The target was a Yersinia protein annotated as histone acetyltransferase HPA2 and acetyltransferase. Its binding site comprised a helix (Pro118, Arg119, Val121, Lys122, Gln125), strand residues Gly114 and Val145, and loops carrying Ile115, Tyr116, Leu131 to Ser133, Tyr140, Pro142 and Leu143.

Target sequence: MNVEICQTDLFNAELIALISQLDAYQEVLYPAEGNHAEPIESMRLIKNFAYVAKLEGQAVGCAILFLPDNSYPEIKRVFIVPEYRGFGVASLLVTTIINKSNTLSLNKIYLETGIYQPRAVKLYQRLGFELTSEFGGYQYDPLSVYMVRFLAMSNKMIEF

The starting design was an 82-residue minibinder that met this site with its third and fourth helices.

Starting sequence: SENDRRLEELLEGMKTRPPDELVFEFLRGLIDKVSPEERADLLRRGAEGAVELARRARSPEEAIRYREHALALFEAVEDVEQ

The predicted pose of the binder on its target:
């Protein structure tokens, strides 16, 4: 399977369509907690790097790195179209974001996911994320799982 | 009931034991004693119990431990239902 990761933005129709599918899926999975899908208009006001995964020109997944002022960098909107899950697409998207975060010299990046998505948690653990407590402006939510990946901002050891 | 006892032992084990070890032993104890549907139900009930323990946790470390157990149990539900 030949998957290409393309940087895009929050005005891209393919990305918006993928986000809409993710939001609908999360409403089914977490109805009691009231999934707080941030409006696309609000997301556009935050510095971000958005990525779409394509298979033969078809968008099959996305992920976004957000860099809010006065808060922690966060990966959001990680979504793979169900028919394409299990082929490493999410790993490619998240690895792309990790590499981008290293070029930005970030110290760490966070994400939030859910207790009903244990395989997503394991994927993130394989990519170096570990469970942590609530971060930034997140309030306590018993169904939320918070994770952090520390980045080696001093990994340019040849300069030391 | 026997199933209530099994769940109580599972939840008590979460205080000290790693989730993969505990889930494996829990499932092994169910071999030939319950249907696949009952097995999934018991795993789901254990996961919900772990979520409740995380909700009531007295420290961030304790909450993370119980969330890890809940995640392992929900994964086991998915494995049984496949």

All structures were computer models, and all effects on binding were predicted from them rather than measured. Each mutant was compared with the parent sequence, meaning the best design up to that point.

## Mutant 1: D20S

The D20S mutant was predicted to bind the target about as well as the parent sequence. Neither Asp20 nor Ser20, in binder helix 2, made a persistent target contact, which probably explains why the charge was dispensable. The mutation was not kept.

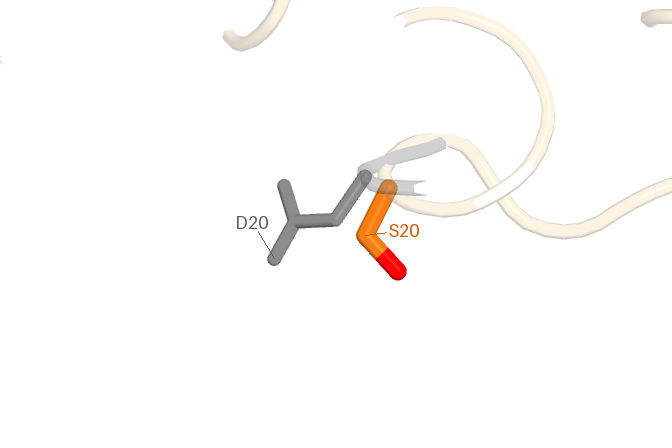
The D20S site, with no target residue near enough to draw; close-ups show old side chains in gray, new ones in orange and target residues in blue. Dashes in these pictures mark polar contacts in a single prediction; some don't hold up in repeat predictions, and the text doesn't count them.

## Mutant 2: A54R

With A54R, the binder was predicted to bind far worse. Ala54, in helix 3, had only grazed target Tyr140. Arg54 hydrogen-bonded through its backbone to that residue, bonded to the backbone of target Pro142 and Ser144, and packed against Pro142.

Meanwhile, binder Arg55 lost its backbone hydrogen bond to target Tyr140, and binder Ile64 lost its packing on target Leu131 and Thr132, which binder Arg67 now contacted. The long side chain apparently made its bonds at the expense of the existing fit, and it was discarded.

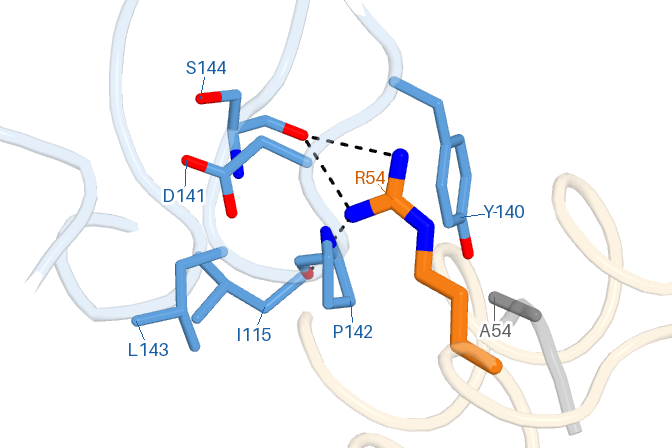
A54R with target Ile115 and Tyr140 to Ser144.

## Mutant 3: F74K

Introducing F74K gave a large predicted loss of binding. Phe74, in helix 4, had rested on target Ile115, Tyr116 and Pro118, whereas the lysine mutant could not be placed reliably on the target. A flexible, charged side chain was probably a poor substitute for a ring on this largely nonpolar patch. Phe74 was retained.

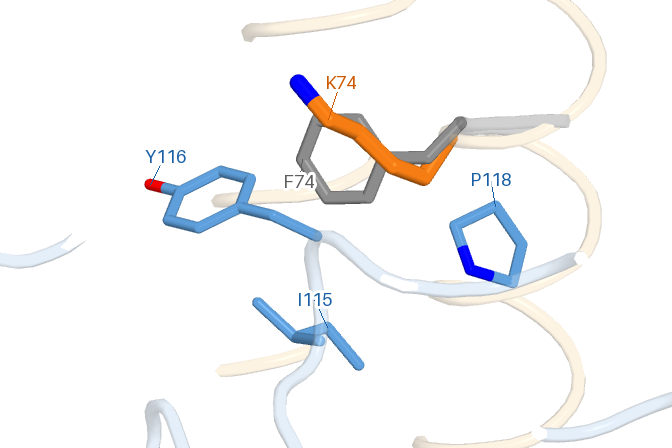
F74K with target Ile115, Tyr116 and Pro118.

## Mutant 4: D41E+E68R

For D41E+E68R, binding was expected to be weaker than that of the parent sequence. Position 41, in helix 3, had no lasting target contact with either acid. In helix 4, Glu68 had brushed target Leu131, and Arg68 only brushed Leu131 and Gln125. These contacts did not explain the loss, and the pair was dropped.

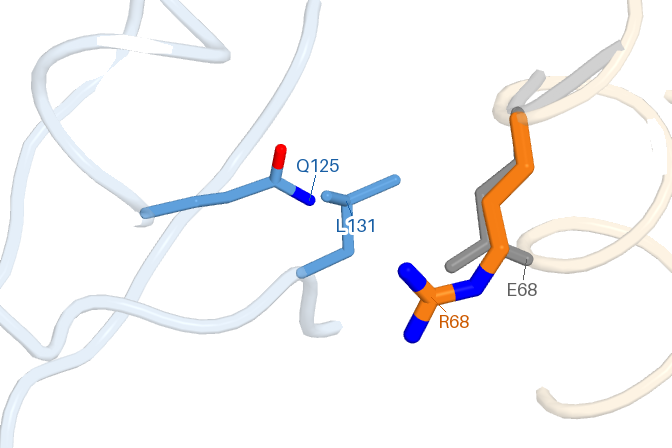
E68R with target Gln125 and Leu131.

## Mutant 5: E48R+A54Y

The E48R+A54Y mutant bound far worse in the prediction. Glu48 and Ala54, both in helix 3, had lain at the fringes of target Tyr116 and Tyr140, respectively, and the mutant had no reliable binding pose. Together with A54R, this suggested little room for a large residue at position 54, although the charge reversal at 48 may also have contributed. Neither mutation was kept.

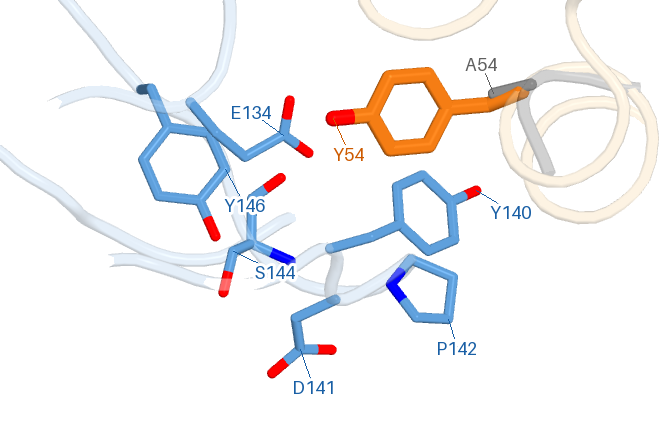
A54Y, overlaid on the pose of the parent sequence, with target residues including Glu134, Tyr140, Pro142 and Tyr146.

## Mutant 6: L27V+R67T

With L27V+R67T, the binder was predicted to bind far better. Position 27, in helix 2, stayed clear of the target. Arg67, in helix 4, had packed on target Ile115, formed a salt bridge with Glu134 and hydrogen-bonded to the backbone of Asp141 and Ser144. Thr67 instead packed on target Leu131, and binder Arg55 lost its backbone bond to target Tyr140.

Polar bonds must repay the cost of stripping water from charged groups, so a compact threonine may have seated the helix more cheaply. An indirect effect of Val27 on the fold could not be excluded. This mutant became the parent sequence.

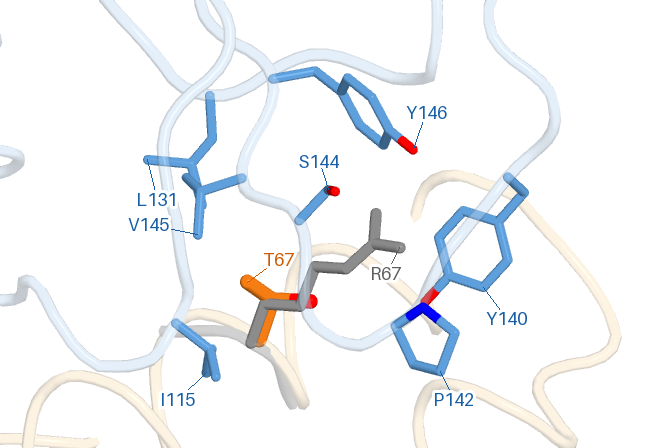
R67T with target residues including Ile115, Leu131, Tyr140 and Val145.

## Mutant 7: E68R

Introducing E68R alone gave a predicted improvement in binding. Glu68 packed on target Leu131 in the new parent sequence, as did Arg68 in the mutant, while a backbone hydrogen bond from binder Ala54 to target Tyr140 disappeared. The contacts therefore did not explain the gain.

The same mutation had fared worse in mutant 4, accompanied by D41E and lacking L27V+R67T, so its effect seemed to depend on context. It was carried forward into the parent sequence.

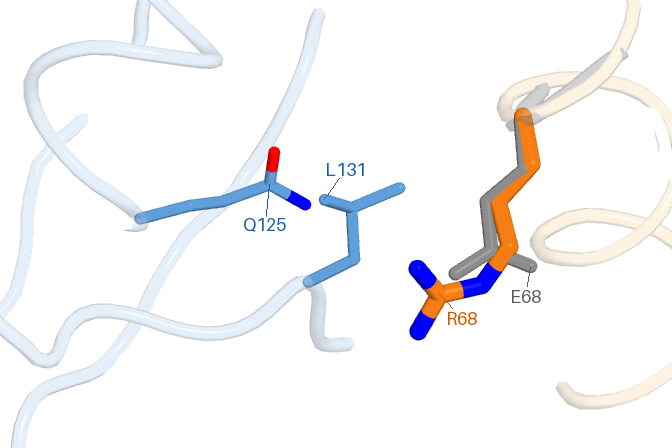
E68R with target Gln125 and Leu131.

## Mutant 8: R68D+E75D

For R68D+E75D, both in helix 4, binding was expected to weaken. Asp68 still packed on target Leu131. Asp75 preserved the packing of Glu75 on target Pro118 and Lys122 and its salt bridge to Lys122, adding another to Arg119. Binder Ala54 regained its bond to target Tyr140, and binder Leu71 reached target Leu131.

These added contacts did not account for a loss. Removal of Arg68 or the poor helix-forming tendency of aspartate may have been responsible. The pair was rejected.

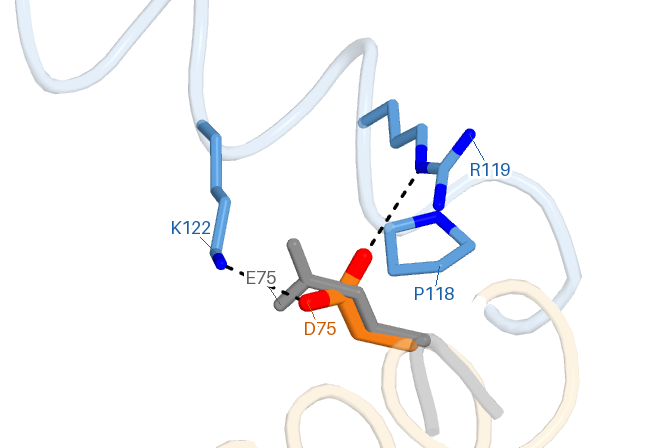
E75D with target Pro118, Arg119 and Lys122.

## Mutant 9: E75L

The E75L mutant was predicted to bind about as well as the parent sequence. Leu75 gave up the salt bridge to target Lys122 but packed on Pro118, Arg119 and Lys122. Contact with the nonpolar portions of these side chains may have offset the lost charge pair. Glu75 was left in place.

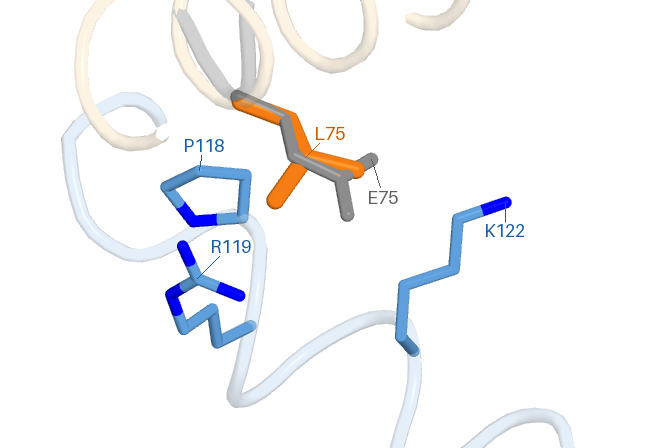
E75L with target Pro118, Arg119 and Lys122.

## Mutant 10: Q82N

With Q82N, the binder was predicted to bind about equally well. Both amides, at the binder's C-terminus, made only glancing contact with target Arg119, so shortening the side chain probably mattered little. The parent sequence was unchanged.

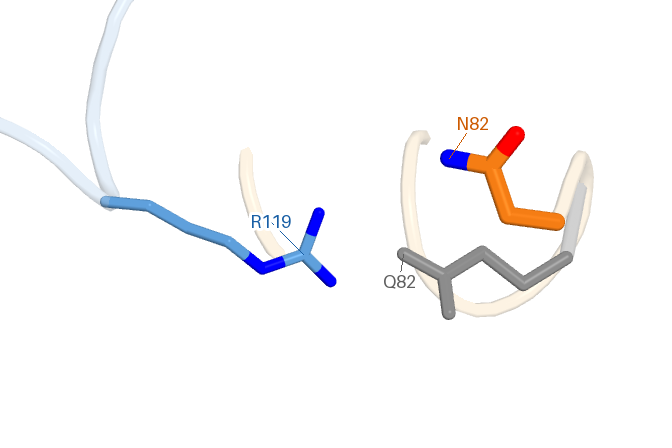
Q82N with target Arg119.

## Mutant 11: R68A+F74L

Introducing R68A+F74L led to a predicted loss of binding. Ala68 scarcely reached target Leu131, against which Arg68 had packed. Leu74 kept the contacts of Phe74 with target Ile115 and Tyr116 but missed Pro118. Binder Val51 gained packing on target Leu143, evidently without compensating. Both smaller side chains covered less of the target, so either could have caused the loss, and neither was kept.

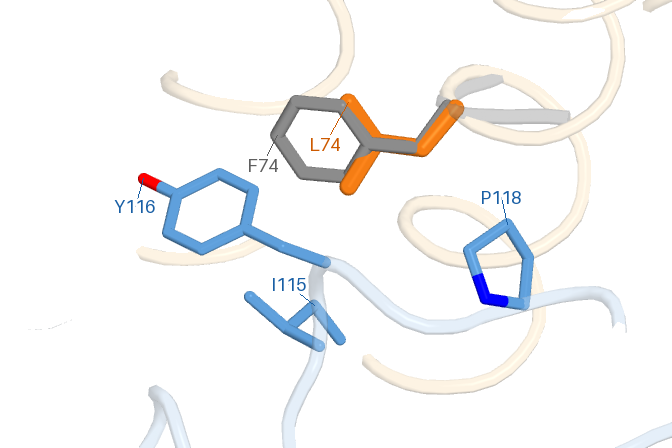
F74L with target Ile115, Tyr116 and Pro118.

## Mutant 12: E75L+E78R

For E75L+E78R, expected binding was weaker than that of the parent sequence. Leu75 packed on target Pro118 and Lys122 without a salt bridge. Glu78, also in helix 4, had packed on target Pro118 and paired with Arg119, whereas Arg78 lay against Arg119, bringing two positive charges together. Binder Ala54 again bonded to target Tyr140.

Because E75L alone had been roughly neutral, the charge reversal at 78 was the likely cause. The mutant was discarded.

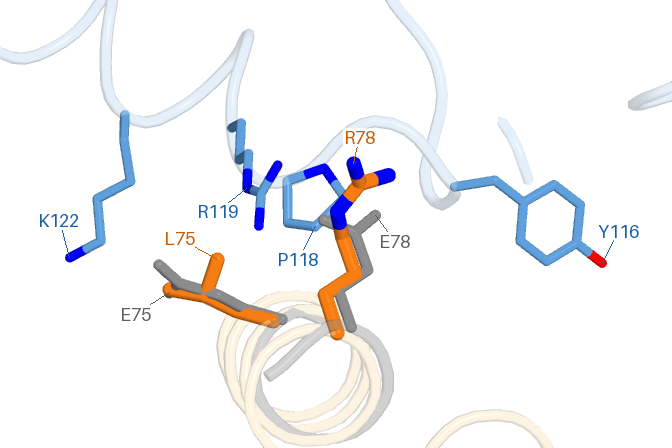
E75L+E78R with target Tyr116, Pro118, Arg119 and Lys122.

## Mutant 13: T67I+D79E

The T67I+D79E mutant was predicted to bind far worse. Ile67 lost the packing of Thr67 on target Leu131 and only skimmed Ile115, Pro142 and Val145. Further along helix 4, Glu79 failed to keep the salt bridge from Asp79 to target Arg119, despite carrying the same charge.

Binder Leu71 gained contact with target Leu131, and the Ala54 bond returned. Side-chain size may have mattered at both mutated positions, but their effects could not be separated. Thr67 and Asp79 were retained.

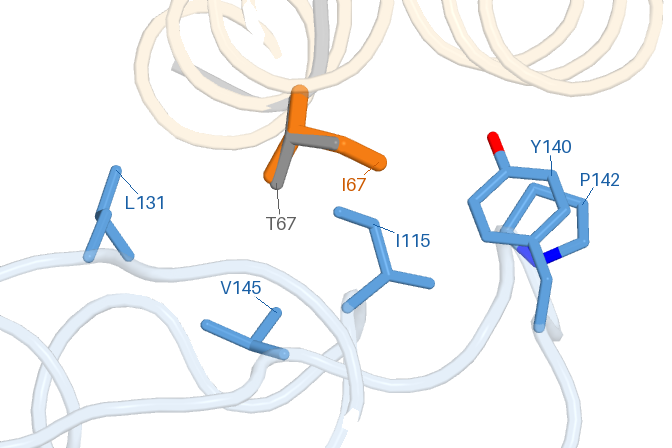
T67I with target Ile115, Leu131, Tyr140, Pro142 and Val145.

## Mutant 14: I64S

With I64S, the binder was predicted to bind worse. Ile64, in helix 4, had packed on target Leu131 and Thr132, while Ser64 made no consistent contact. In binder helix 3, Val51 shifted from target Pro142 to Ile115, and Glu48 and Ala54 gained hydrogen bonds to target Tyr116 and Tyr140, respectively. These apparently did not replace the lost hydrophobic packing, and the mutation was dropped.

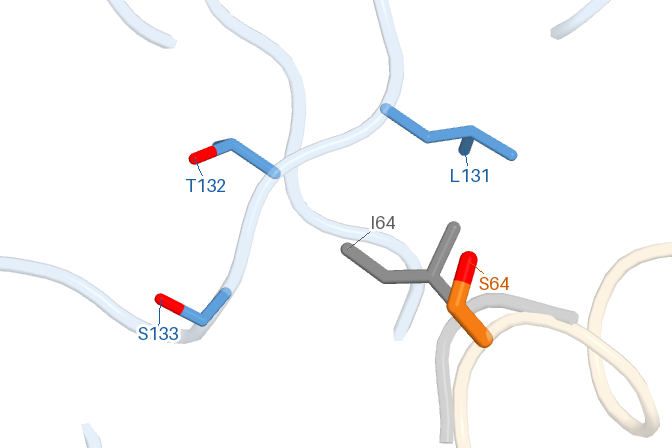
I64S with target Leu131, Thr132 and Ser133.

## Mutant 15: F74K

Introducing F74K into the current parent sequence gave a large predicted loss of binding. A pose was obtained this time, in which Lys74 packed on target Tyr116 but had lost Ile115 and Pro118. As with mutants 3 and 11, the result suggested that the phenylalanine ring was valuable for spanning all three residues. Phe74 stayed.

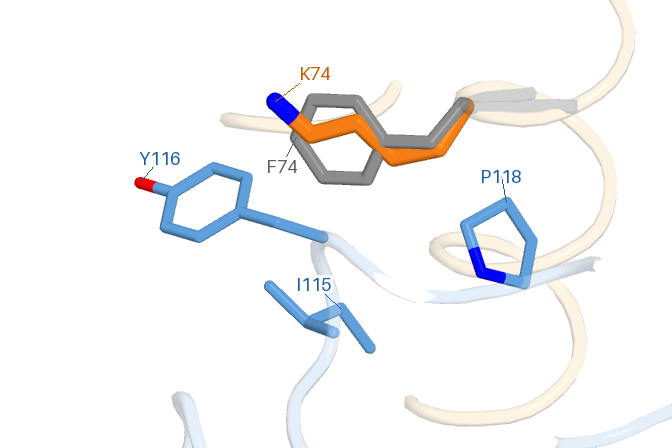
F74K with target Ile115, Tyr116 and Pro118.

## Mutant 16: P60S+I64F

For P60S+I64F, binding was expected to be far weaker. Pro60, at the start of helix 4, had lightly touched target Ser133, and Ser60 hydrogen-bonded to it. Phe64 packed on target Leu131 and Thr132, as Ile64 had. Binder Ala63 lost its packing on target Tyr140, although Ala54 bonded to that residue.

The bulkier ring or the loss of the rigid proline may have shifted this end of the helix. Neither mutation was carried forward.

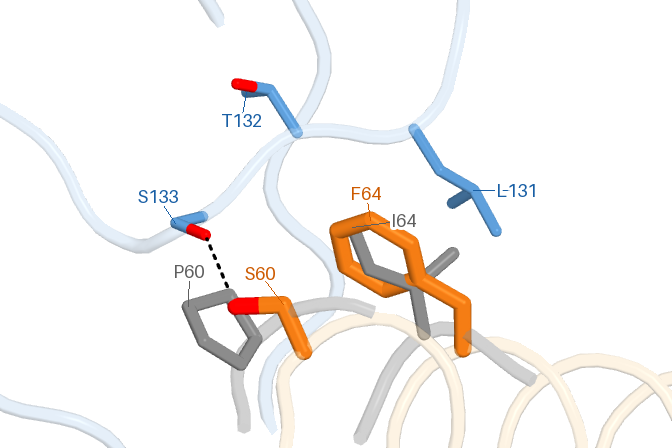
P60S+I64F with target Leu131, Thr132 and Ser133.

## Mutant 17: I64K

The I64K mutant bound worse in the prediction. Lys64 still packed on target Leu131 and Thr132, and the Ala54 bond to target Tyr140 reappeared. Considered with the serine and phenylalanine mutants, this suggested that reaching these residues was insufficient, and that the compact, branched, nonpolar shape of isoleucine suited them best. Ile64 was retained.

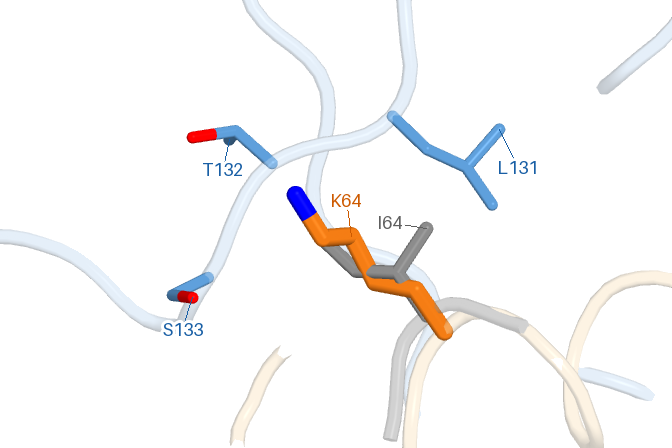
I64K with target Leu131, Thr132 and Ser133.

## Mutant 18: P60V+L71H

With P60V+L71H, the binder was predicted to bind far worse, and no dependable pose emerged. Pro60 had been marginal to the interface beside target Ser133, whereas Leu71, midway along helix 4, had nestled among target Ile115, Pro118, Val121 and Val145. A polar histidine ring in this hydrophobic cluster was the more plausible cause, although the other mutant lacking Pro60 had also fared much worse. The pair was rejected.

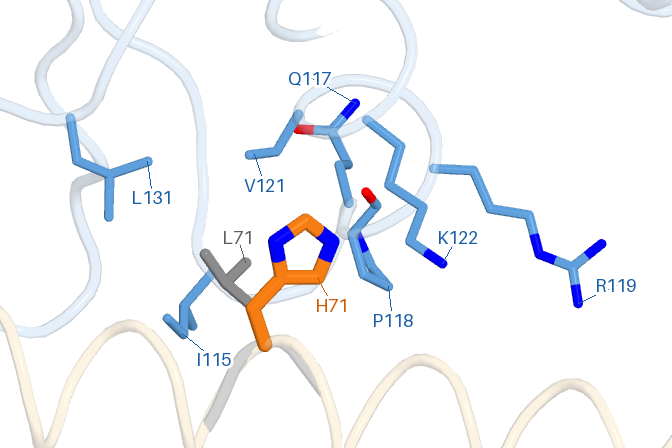
L71H, overlaid on the pose of the parent sequence, with target residues including Ile115, Pro118, Val121 and Leu131.

## Final design

The best design overall was mutant 7, which carried L27V+R67T+E68R. It was predicted to bind far better than the starting design, and its interface was modelled with confidence.

Final sequence: SENDRRLEELLEGMKTRPPDELVFEFVRGLIDKVSPEERADLLRRGAEGAVELARRARSPEEAIRYTRHALALFEAVEDVEQ

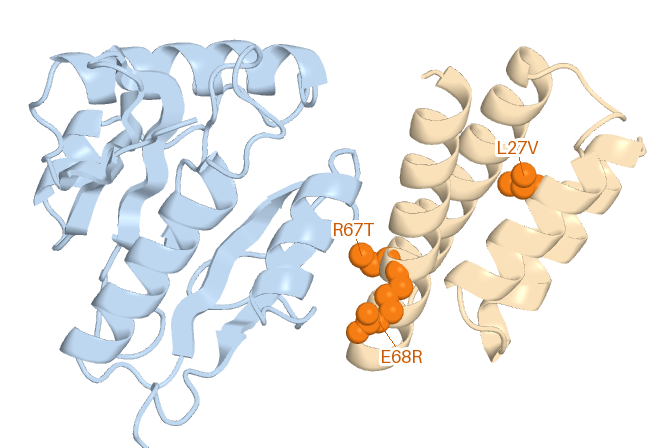
The final complex, with the target in pale blue, the binder in pale orange and side chains differing from the start as orange spheres.

## What the predictions favored

Binder helix 4 carried most of the interface. The predictions favored a nonpolar center, with Leu71 among target Ile115, Pro118, Val121 and Val145, Ala70 against Ile115, and an aromatic Phe74 across Ile115, Tyr116 and Pro118. Around target Leu131 they favored branched Ile64, compact Thr67 and long Arg68, although Thr67 was never tested alone and the benefit of Arg68 depended on context.

Target Arg119 was best met by acidic Glu78 and Asp79, while position 75 accepted glutamate or leucine beside target Lys122. At the other edge, binder Val51 and Arg55 packed on target Pro142, and binder Ala63 on target Tyr140.

The predictions argued against large residues at binder position 54, lysine or serine at 64, lysine at 74 and positive charge at 78. Paired mutations also cautioned against histidine at 71 and replacement of Pro60. Extra hydrogen bonds and salt bridges often appeared in mutants with weaker predicted binding, and seemed a poor exchange for well-fitted packing.